Shaping a nanobody against a Pseudomonas PilZ domain protein

A tyrosine on one of the target's strands offers a binder both an aromatic ring and backbone atoms for hydrogen bonding. The target is a PilZ domain-containing protein from Pseudomonas, and the binder is a nanobody. All structures and effects on binding here are computed, so they are plausible estimates rather than measurements.

Target sequence: MGQLDQQYSEKRDFIRMTVDAEVTATARGQRIQATCHDLSGNGIQLRAKCDWALGEKVEVHLPSHSQELADYNAMTEVVRVEELPDGYRILGLSVIRP

Starting nanobody: QVQLQESGGGLVQAGGSLRLSCTYSGQTDGILFMGWFRQAPGKERETVATIAVLWSITQYADAVKGRFTISRDNAKDTVYLEMNSLKPEDTAVYYCASLNLNSESGDFDNWGQGTQVTVSS

Predicted complex (target, then binder):
Amino acid sequence: MGQLDQQYSEKRDFIRMTVDAEVTATARGQRIQATCHDLSGNGIQLRAKCDWALGEKVEVHLPSHSQELADYNAMTEVVRVEELPDGYRILGLSVIRP
Amino acid sequence: QVQLQESGGGLVQAGGSLRLSCTYSGQTDGILFMGWFRQAPGKERETVATIAVLWSITQYADAVKGRFTISRDNAKDTVYLEMNSLKPEDTAVYYCASLNLNSESGDFDNWGQGTQVTVSS
């Protein structure tokens, strides 16, 4: 990739942060542990062992590591899937606004 | 709404240090990120540092890495920017901002009034 792609990616990373945080995700009553790779105001990227596909509604529970802050919950929809080895997937999730 | 107020700006000699504070109030339970931004005259506003508040994970612009530190005091609803080894190029108005989960803009949309930092050579 060229330097222009790296520059654009760096600028966008300030509204989307790489966090690599442990979260819980739930779809169709199945609750799993997942890694939140990055996070923005309207998007979540998860890595998880799952078979969830485009269009799946996923509730993501974001635990707080601060006792002064409550955990956050976000309803999302799977809008991107990348398959990985051993049953893992990278899911791009779009946050659904109430 | 979230209300933000910066303080701590001023005049400092090159090589010096300064600590900016940003207090936030109002409906703060949806804040995902806090950030510091700066704008020098005639230039576009640029990101300096951000923090993901749930986990205190930080990011920095290349120009300030190793010199500036963003941090959050959970008990005081305050975010700090500690600026060390200041250069004349750091002269700007510094703004605090927040980004909420479920923000319609998907961007930082609550902003403080700004505080001037001037670094003399």

Numbering runs sequentially along each chain, not by an antibody scheme. Each candidate edits the running best, initially the starting nanobody.

What happens with p.Gly30Asn, p.Leu32His and p.Ala52Ser? In CDR1, Gly30 grazes target Tyr72 and Leu32 rests on target Leu39, Ser40 and Tyr72; CDR2's Ala52 meets target Met17. Prediction: The candidate badly underperforms in silico, with no reliable pose. Polar groups may suit these largely greasy contacts poorly, but no single edit can be blamed.

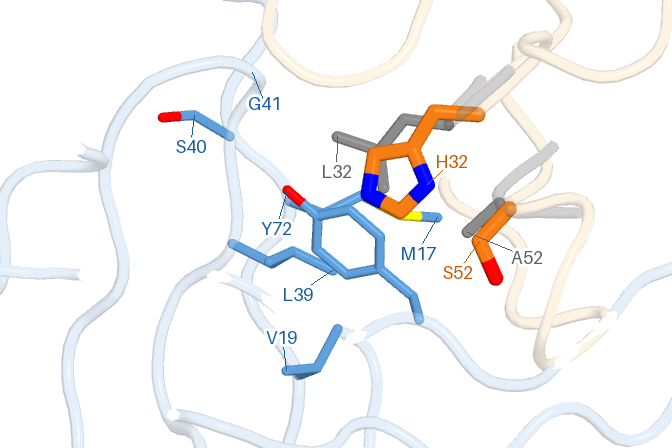
Edits p.Leu32His and p.Ala52Ser near target Met17, Leu39 and Tyr72, with old side chains gray, new ones orange and target residues blue. The close-ups each come from a single predicted structure, whose polar contacts are dashed; some don't hold up in repeat predictions, and the text doesn't count them.

How do p.Ala52Met, p.Trp55Asn and p.Ile57Trp fare in CDR2? Ala52 touches target Met17, and Ile57 target Val19. Trp55 lies against target Val19, Ala21, Leu39, Leu62 and His65 and hydrogen-bonds to Pro63's backbone. Prediction: Far weaker binding is predicted, and no dependable pose emerges. Losing the large ring is one plausible cause.

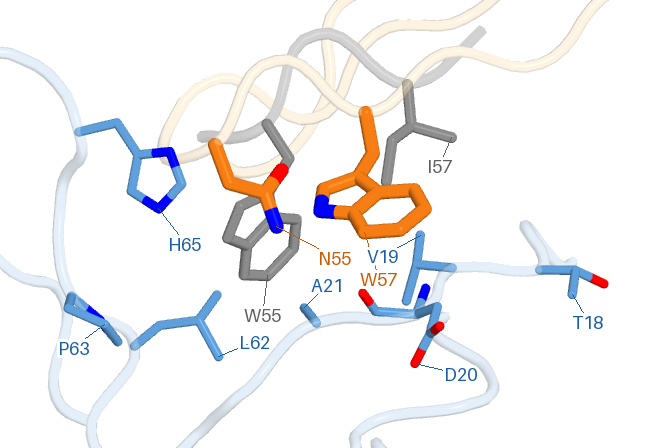
Edits p.Trp55Asn and p.Ile57Trp near target Val19, Leu62 and Pro63.

What about p.Thr28Ser, p.Ala52Glu and p.Asn102Arg? CDR1's Thr28 brushes target Tyr72, Ala52 meets target Met17, and CDR3's Asn102 hydrogen-bonds to target Gly41 and Arg97. Prediction: This set underperforms severely in silico, its placement uncertain. A charge beside the methionine or bulk at 102 could be responsible.

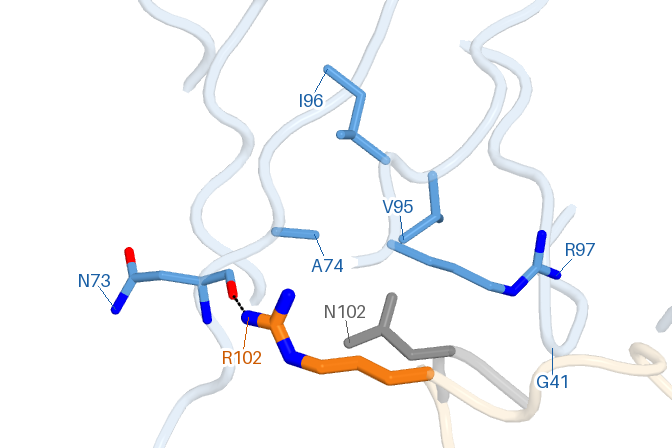
Edit p.Asn102Arg near target Gly41, Val95 and Arg97.

What follows from p.Ala52Ile, p.Trp55Glu and p.Gln59Tyr? Ala52 touches target Met17, Trp55 covers the target's Val19–Leu62 patch, and CDR2's Gln59 contacts target Phe14 and Met17. Prediction: The candidate is predicted to bind far more weakly, without a trustworthy pose. Burying glutamate among nonpolar residues may be costly.

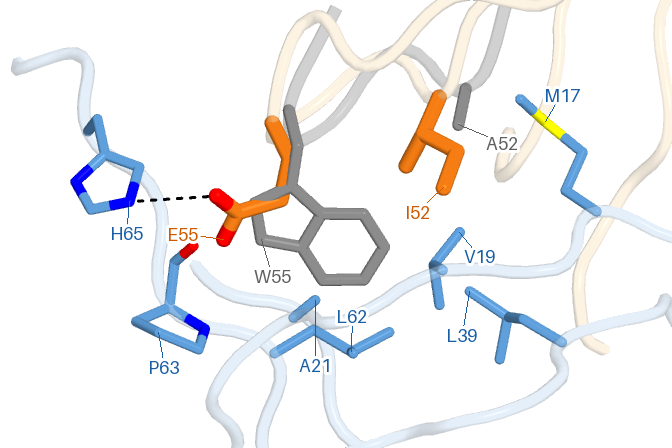
Edits p.Trp55Glu and p.Ala52Ile near target Met17, Val19 and Leu62.

What does p.Phe33Lys do alone? This CDR1 ring sits against target Ile15, Met17 and Ser40. Prediction: It underperforms in silico, so the starting nanobody remains the running best. Lysine hydrogen-bonds to target Leu39's backbone, which apparently cannot replace the ring's hydrophobic packing.

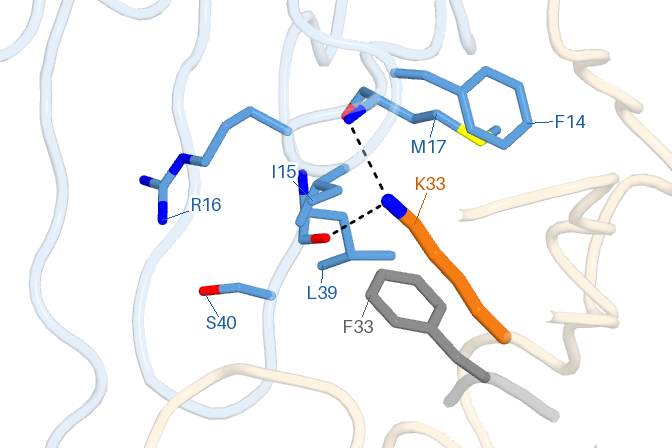
Edit p.Phe33Lys near target Ile15, Met17 and Leu39.

And p.Asn102Gly alone? Asn102 makes backbone hydrogen bonds with target Gly41 and Arg97. Prediction: The candidate is predicted to bind much more tightly and becomes the running best. Gly102 keeps only the Gly41 bond, and the nanobody's Ser103 now bonds to that backbone too. Glycine's flexibility probably lets CDR3 settle closer.

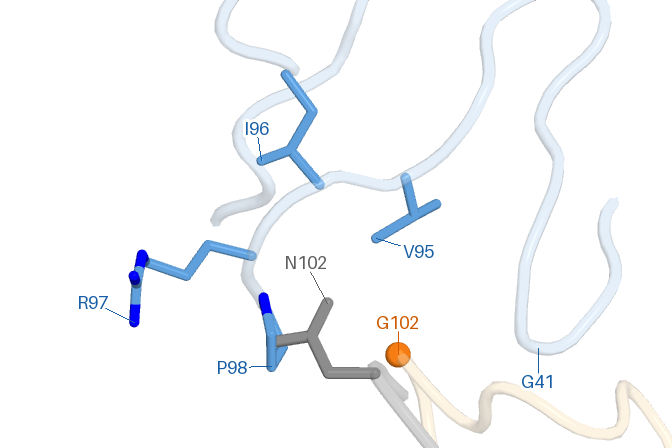
Edit p.Asn102Gly near target Gly41 and Arg97.

Where do p.Trp55Gln, p.Thr58Phe and p.Gln59Trp lead? Trp55 covers its hydrophobic patch, CDR2's Thr58 skims target Met17, and Gln59 now contacts target Phe14 and bonds to Asp13's backbone. Prediction: They underperform heavily in silico. All the new side chains make only glancing contact, and the bonds to target Pro63 and Asp13 vanish. The added rings seemingly cannot compensate for the one removed.

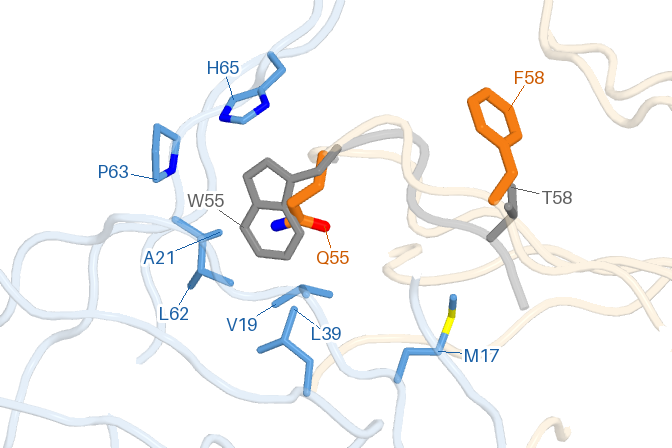
Edits p.Trp55Gln and p.Thr58Phe near target Met17, Leu62 and Pro63.

What is the effect of p.Ile31Arg? Ile31, in CDR1, bonds through its backbone to target Tyr72. Prediction: Binding is predicted to be weaker. That bond survives, although the nanobody's framework Thr47 and Thr50 lose target Phe14. The contacts offer no clear explanation.

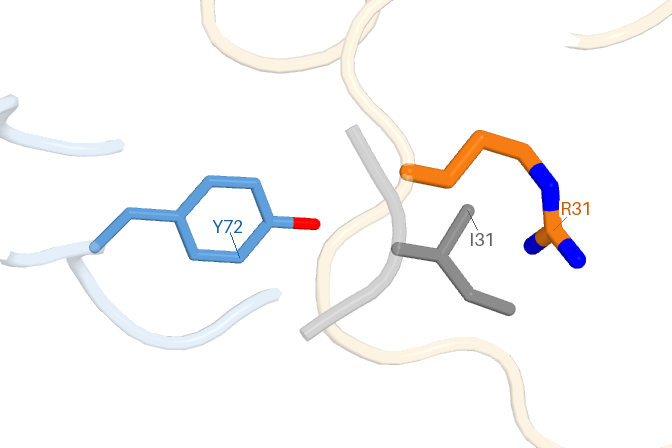
Edit p.Ile31Arg beside target Tyr72.

How do p.Ala52Leu, p.Leu54Ile and p.Asp107Asn compare? Ala52 touches target Met17. CDR2's Leu54 contacts target Leu62, Ser64 and Tyr72 and bonds to His65's backbone, while CDR3's Asp107 forms a salt bridge with target Lys11. Prediction: Together they outperform the running best in silico and are carried forward. Leu52 additionally reaches target Leu39, and Trp55 gains target Val23 and Cys36. Ile54 gives up only Ser64, and Asn107 loses the salt bridge. Fuller hydrophobic packing may outweigh those losses.

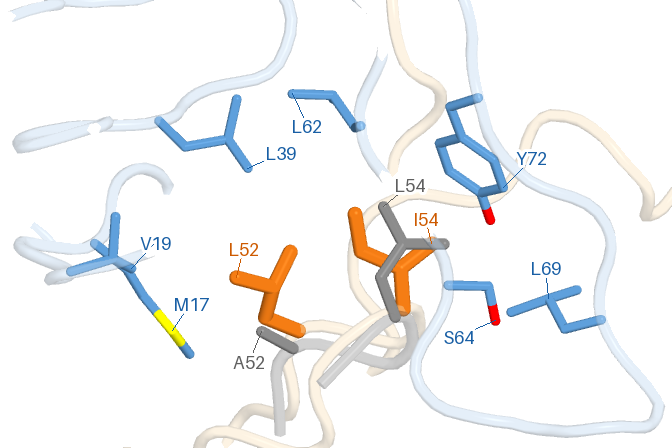
Edits p.Leu54Ile and p.Ala52Leu near target Met17, Leu39, Leu62 and Tyr72.

What comes of p.Thr58Tyr, p.Leu99His and p.Leu101Tyr? Thr58 skims target Met17; in CDR3, Leu99 rests on target Ile15, and Leu101 on target Tyr72 and Pro98. Prediction: Much weaker binding is predicted. Tyr58 finds no lasting partner, while His99 bonds to target Gly41's backbone and Tyr101 to those of target Asn73 and Ala74. However, Gly102 loses its Gly41 bond, suggesting that the new rings displace the loop.

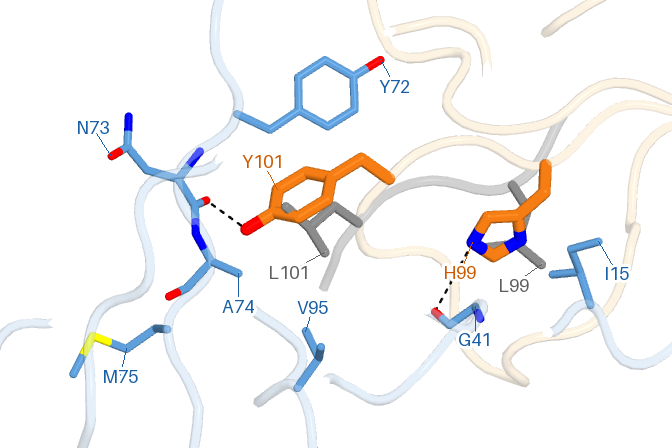
Edits p.Leu101Tyr and p.Leu99His near target Gly41, Asn73 and Ala74.

What changes with p.Trp55Tyr? Trp55 now spans target Val19, Ala21, Val23, Cys36, Leu39, Leu62 and His65, and bonds to Pro63. Prediction: The candidate performs about equally in silico, and tryptophan stays. Tyrosine retains Ala21, His65 and the Pro63 bond, so an aromatic hydrogen-bond donor may be enough.

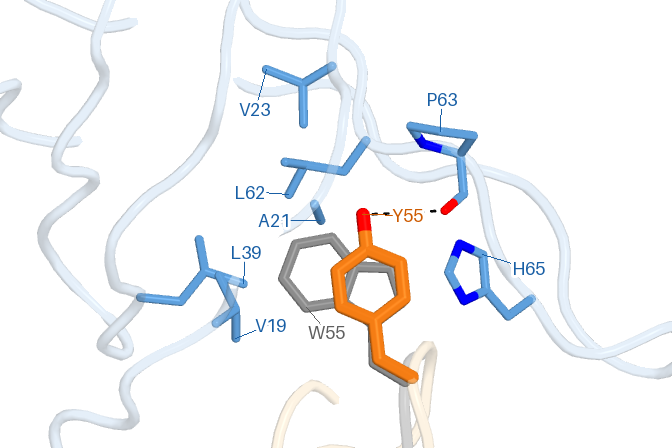
Edit p.Trp55Tyr near target Ala21, Pro63 and His65.

How does p.Gly102Tyr fare? Gly102 pairs backbone to backbone with target Gly41. Prediction: It is predicted to bind far more weakly. Tyrosine reaches target Val95, Ile96 and Pro98 and bonds to Asn73's backbone, but abandons Gly41. Bulk here probably disrupts the loop's close fit.

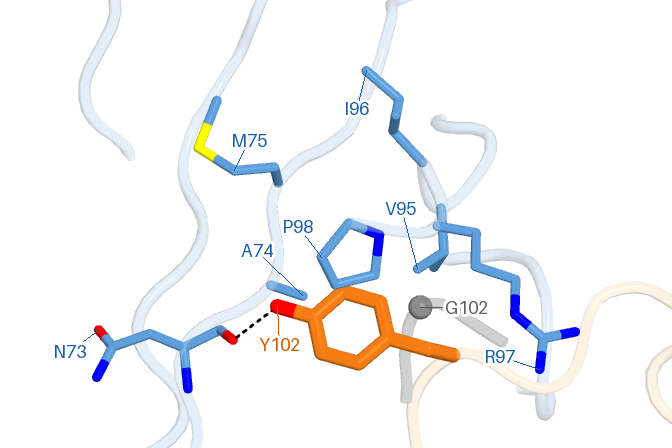
Edit p.Gly102Tyr near target Asn73, Val95 and Pro98.

What about p.Gly30Phe, p.Leu32Arg and p.Ile54Ala? Gly30 grazes target Tyr72, Leu32 contacts target Leu39, Ser40 and Tyr72, and Ile54 lies against target Leu62 and Tyr72. Prediction: In silico, the trio underperforms by a wide margin. Phe30 has no stable contact and Arg32 merely brushes Tyr72. Ala54 keeps the backbone bond to target His65 but packs only against Ser64. Lost packing around Tyr72 is a likely cause.

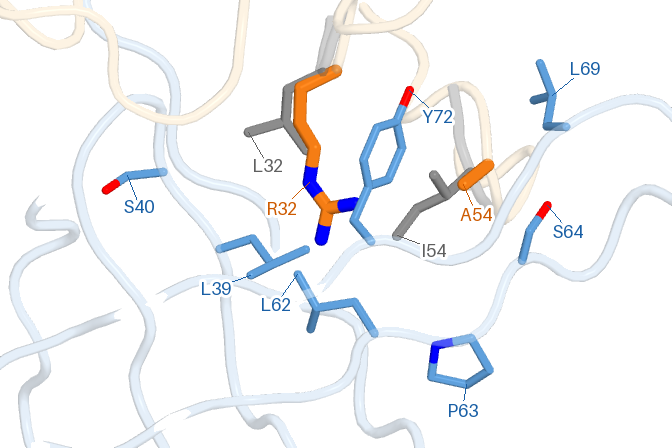
Edits p.Ile54Ala and p.Leu32Arg near target Leu39, Leu62 and Tyr72.

What do p.Gly30Asn, p.Leu99Val and p.Asn100Lys bring? Gly30 grazes target Tyr72, Leu99 rests on target Ile15, and CDR3's Asn100 skims target Gly41. Prediction: The candidate is predicted to bind more tightly and becomes the running best. Asn30 meets target Pro98, while Val99 and Lys100 touch the target only lightly. The nanobody's Leu101 gains target Val95, and its Gly106 bonds to target Ile15's backbone. CDR3 may sit better, though no edit earns individual credit.

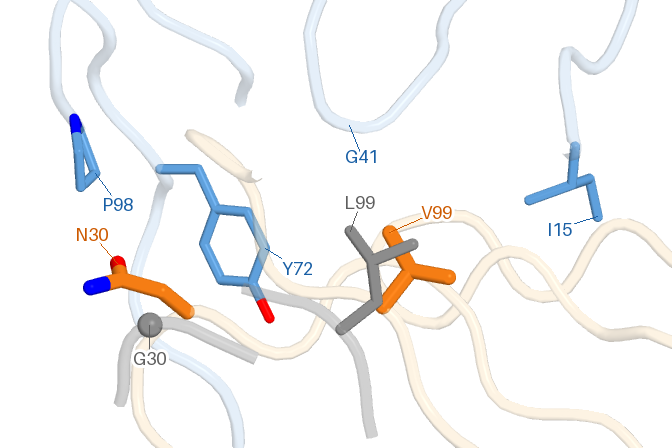
Edits p.Leu99Val and p.Gly30Asn near target Ile15, Gly41 and Pro98.

What happens with p.Asn30Lys, p.Phe33Arg and p.Ile54Pro? Asn30 meets target Pro98, and Phe33 covers target Ile15, Met17, Leu39 and Ser40. Ile54 contacts target Leu62, Leu69 and Tyr72 and bonds to His65. Prediction: The set underperforms sharply in silico and yields no convincing pose. Possible causes include a charge replacing the ring again, and proline's lack of a backbone hydrogen to donate.

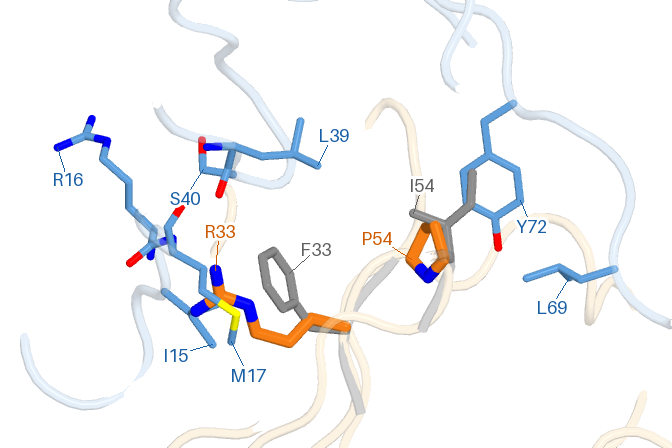
Edits p.Phe33Arg and p.Ile54Pro, overlaid on the earlier design's pose, near target Met17, Leu39 and Tyr72.

And p.Leu52Pro alone? Leu52 bridges target Met17 and Leu39. Prediction: Weaker binding is predicted, so leucine stays. Proline keeps only Met17, and the nanobody's Phe33 slips off target Ile15 and Ser40. The short, rigid residue probably fills this space less well.

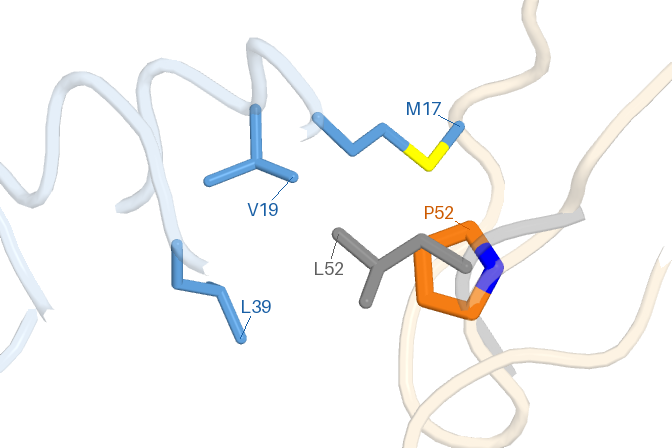
Edit p.Leu52Pro near target Met17 and Leu39.

The overall best carries p.Gly30Asn, p.Ala52Leu, p.Leu54Ile, p.Leu99Val, p.Asn100Lys, p.Asn102Gly and p.Asp107Asn. It is predicted to bind far more tightly than the starting nanobody, with a confidently modelled interface.

Final nanobody: QVQLQESGGGLVQAGGSLRLSCTYSGQTDNILFMGWFRQAPGKERETVATILVIWSITQYADAVKGRFTISRDNAKDTVYLEMNSLKPEDTAVYYCASVKLGSESGNFDNWGQGTQVTVSS

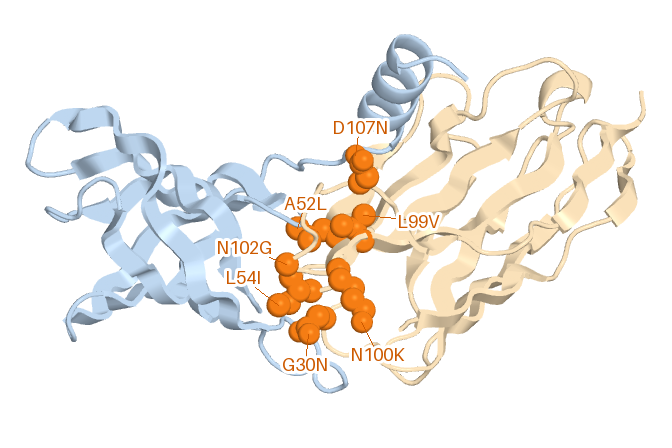
The final complex, with the target pale blue, the nanobody pale orange and side chains that differ from the start as orange spheres.

What does this target want from a binder? The predictions favor hydrophobic cover for target Ile15, Met17, Leu39, Leu62 and Tyr72, supplied by the nanobody's Phe33 and aliphatic residues at 32, 52, 54 and 101. Among those, only position 52 was edited alone. Position 55 suits tryptophan or tyrosine, able both to pack and to bond to target Pro63. Glycine at 102 gives the clearest single gain, with CDR3's backbone lying against target Gly41. At the edge, framework Glu44 and Arg45 form modelled salt bridges with target Arg12 and Asp13, though no edit tests them.

The predictions argue against lysine at 33, arginine at 31, proline at 52 and bulk at 102. Less certainly, since these edits came in groups, they disfavor polar residues at 32 and nonaromatic polar ones at 55. New hydrogen bonds appear to be a poor trade when they cost hydrophobic packing or the backbone pairing with target Gly41.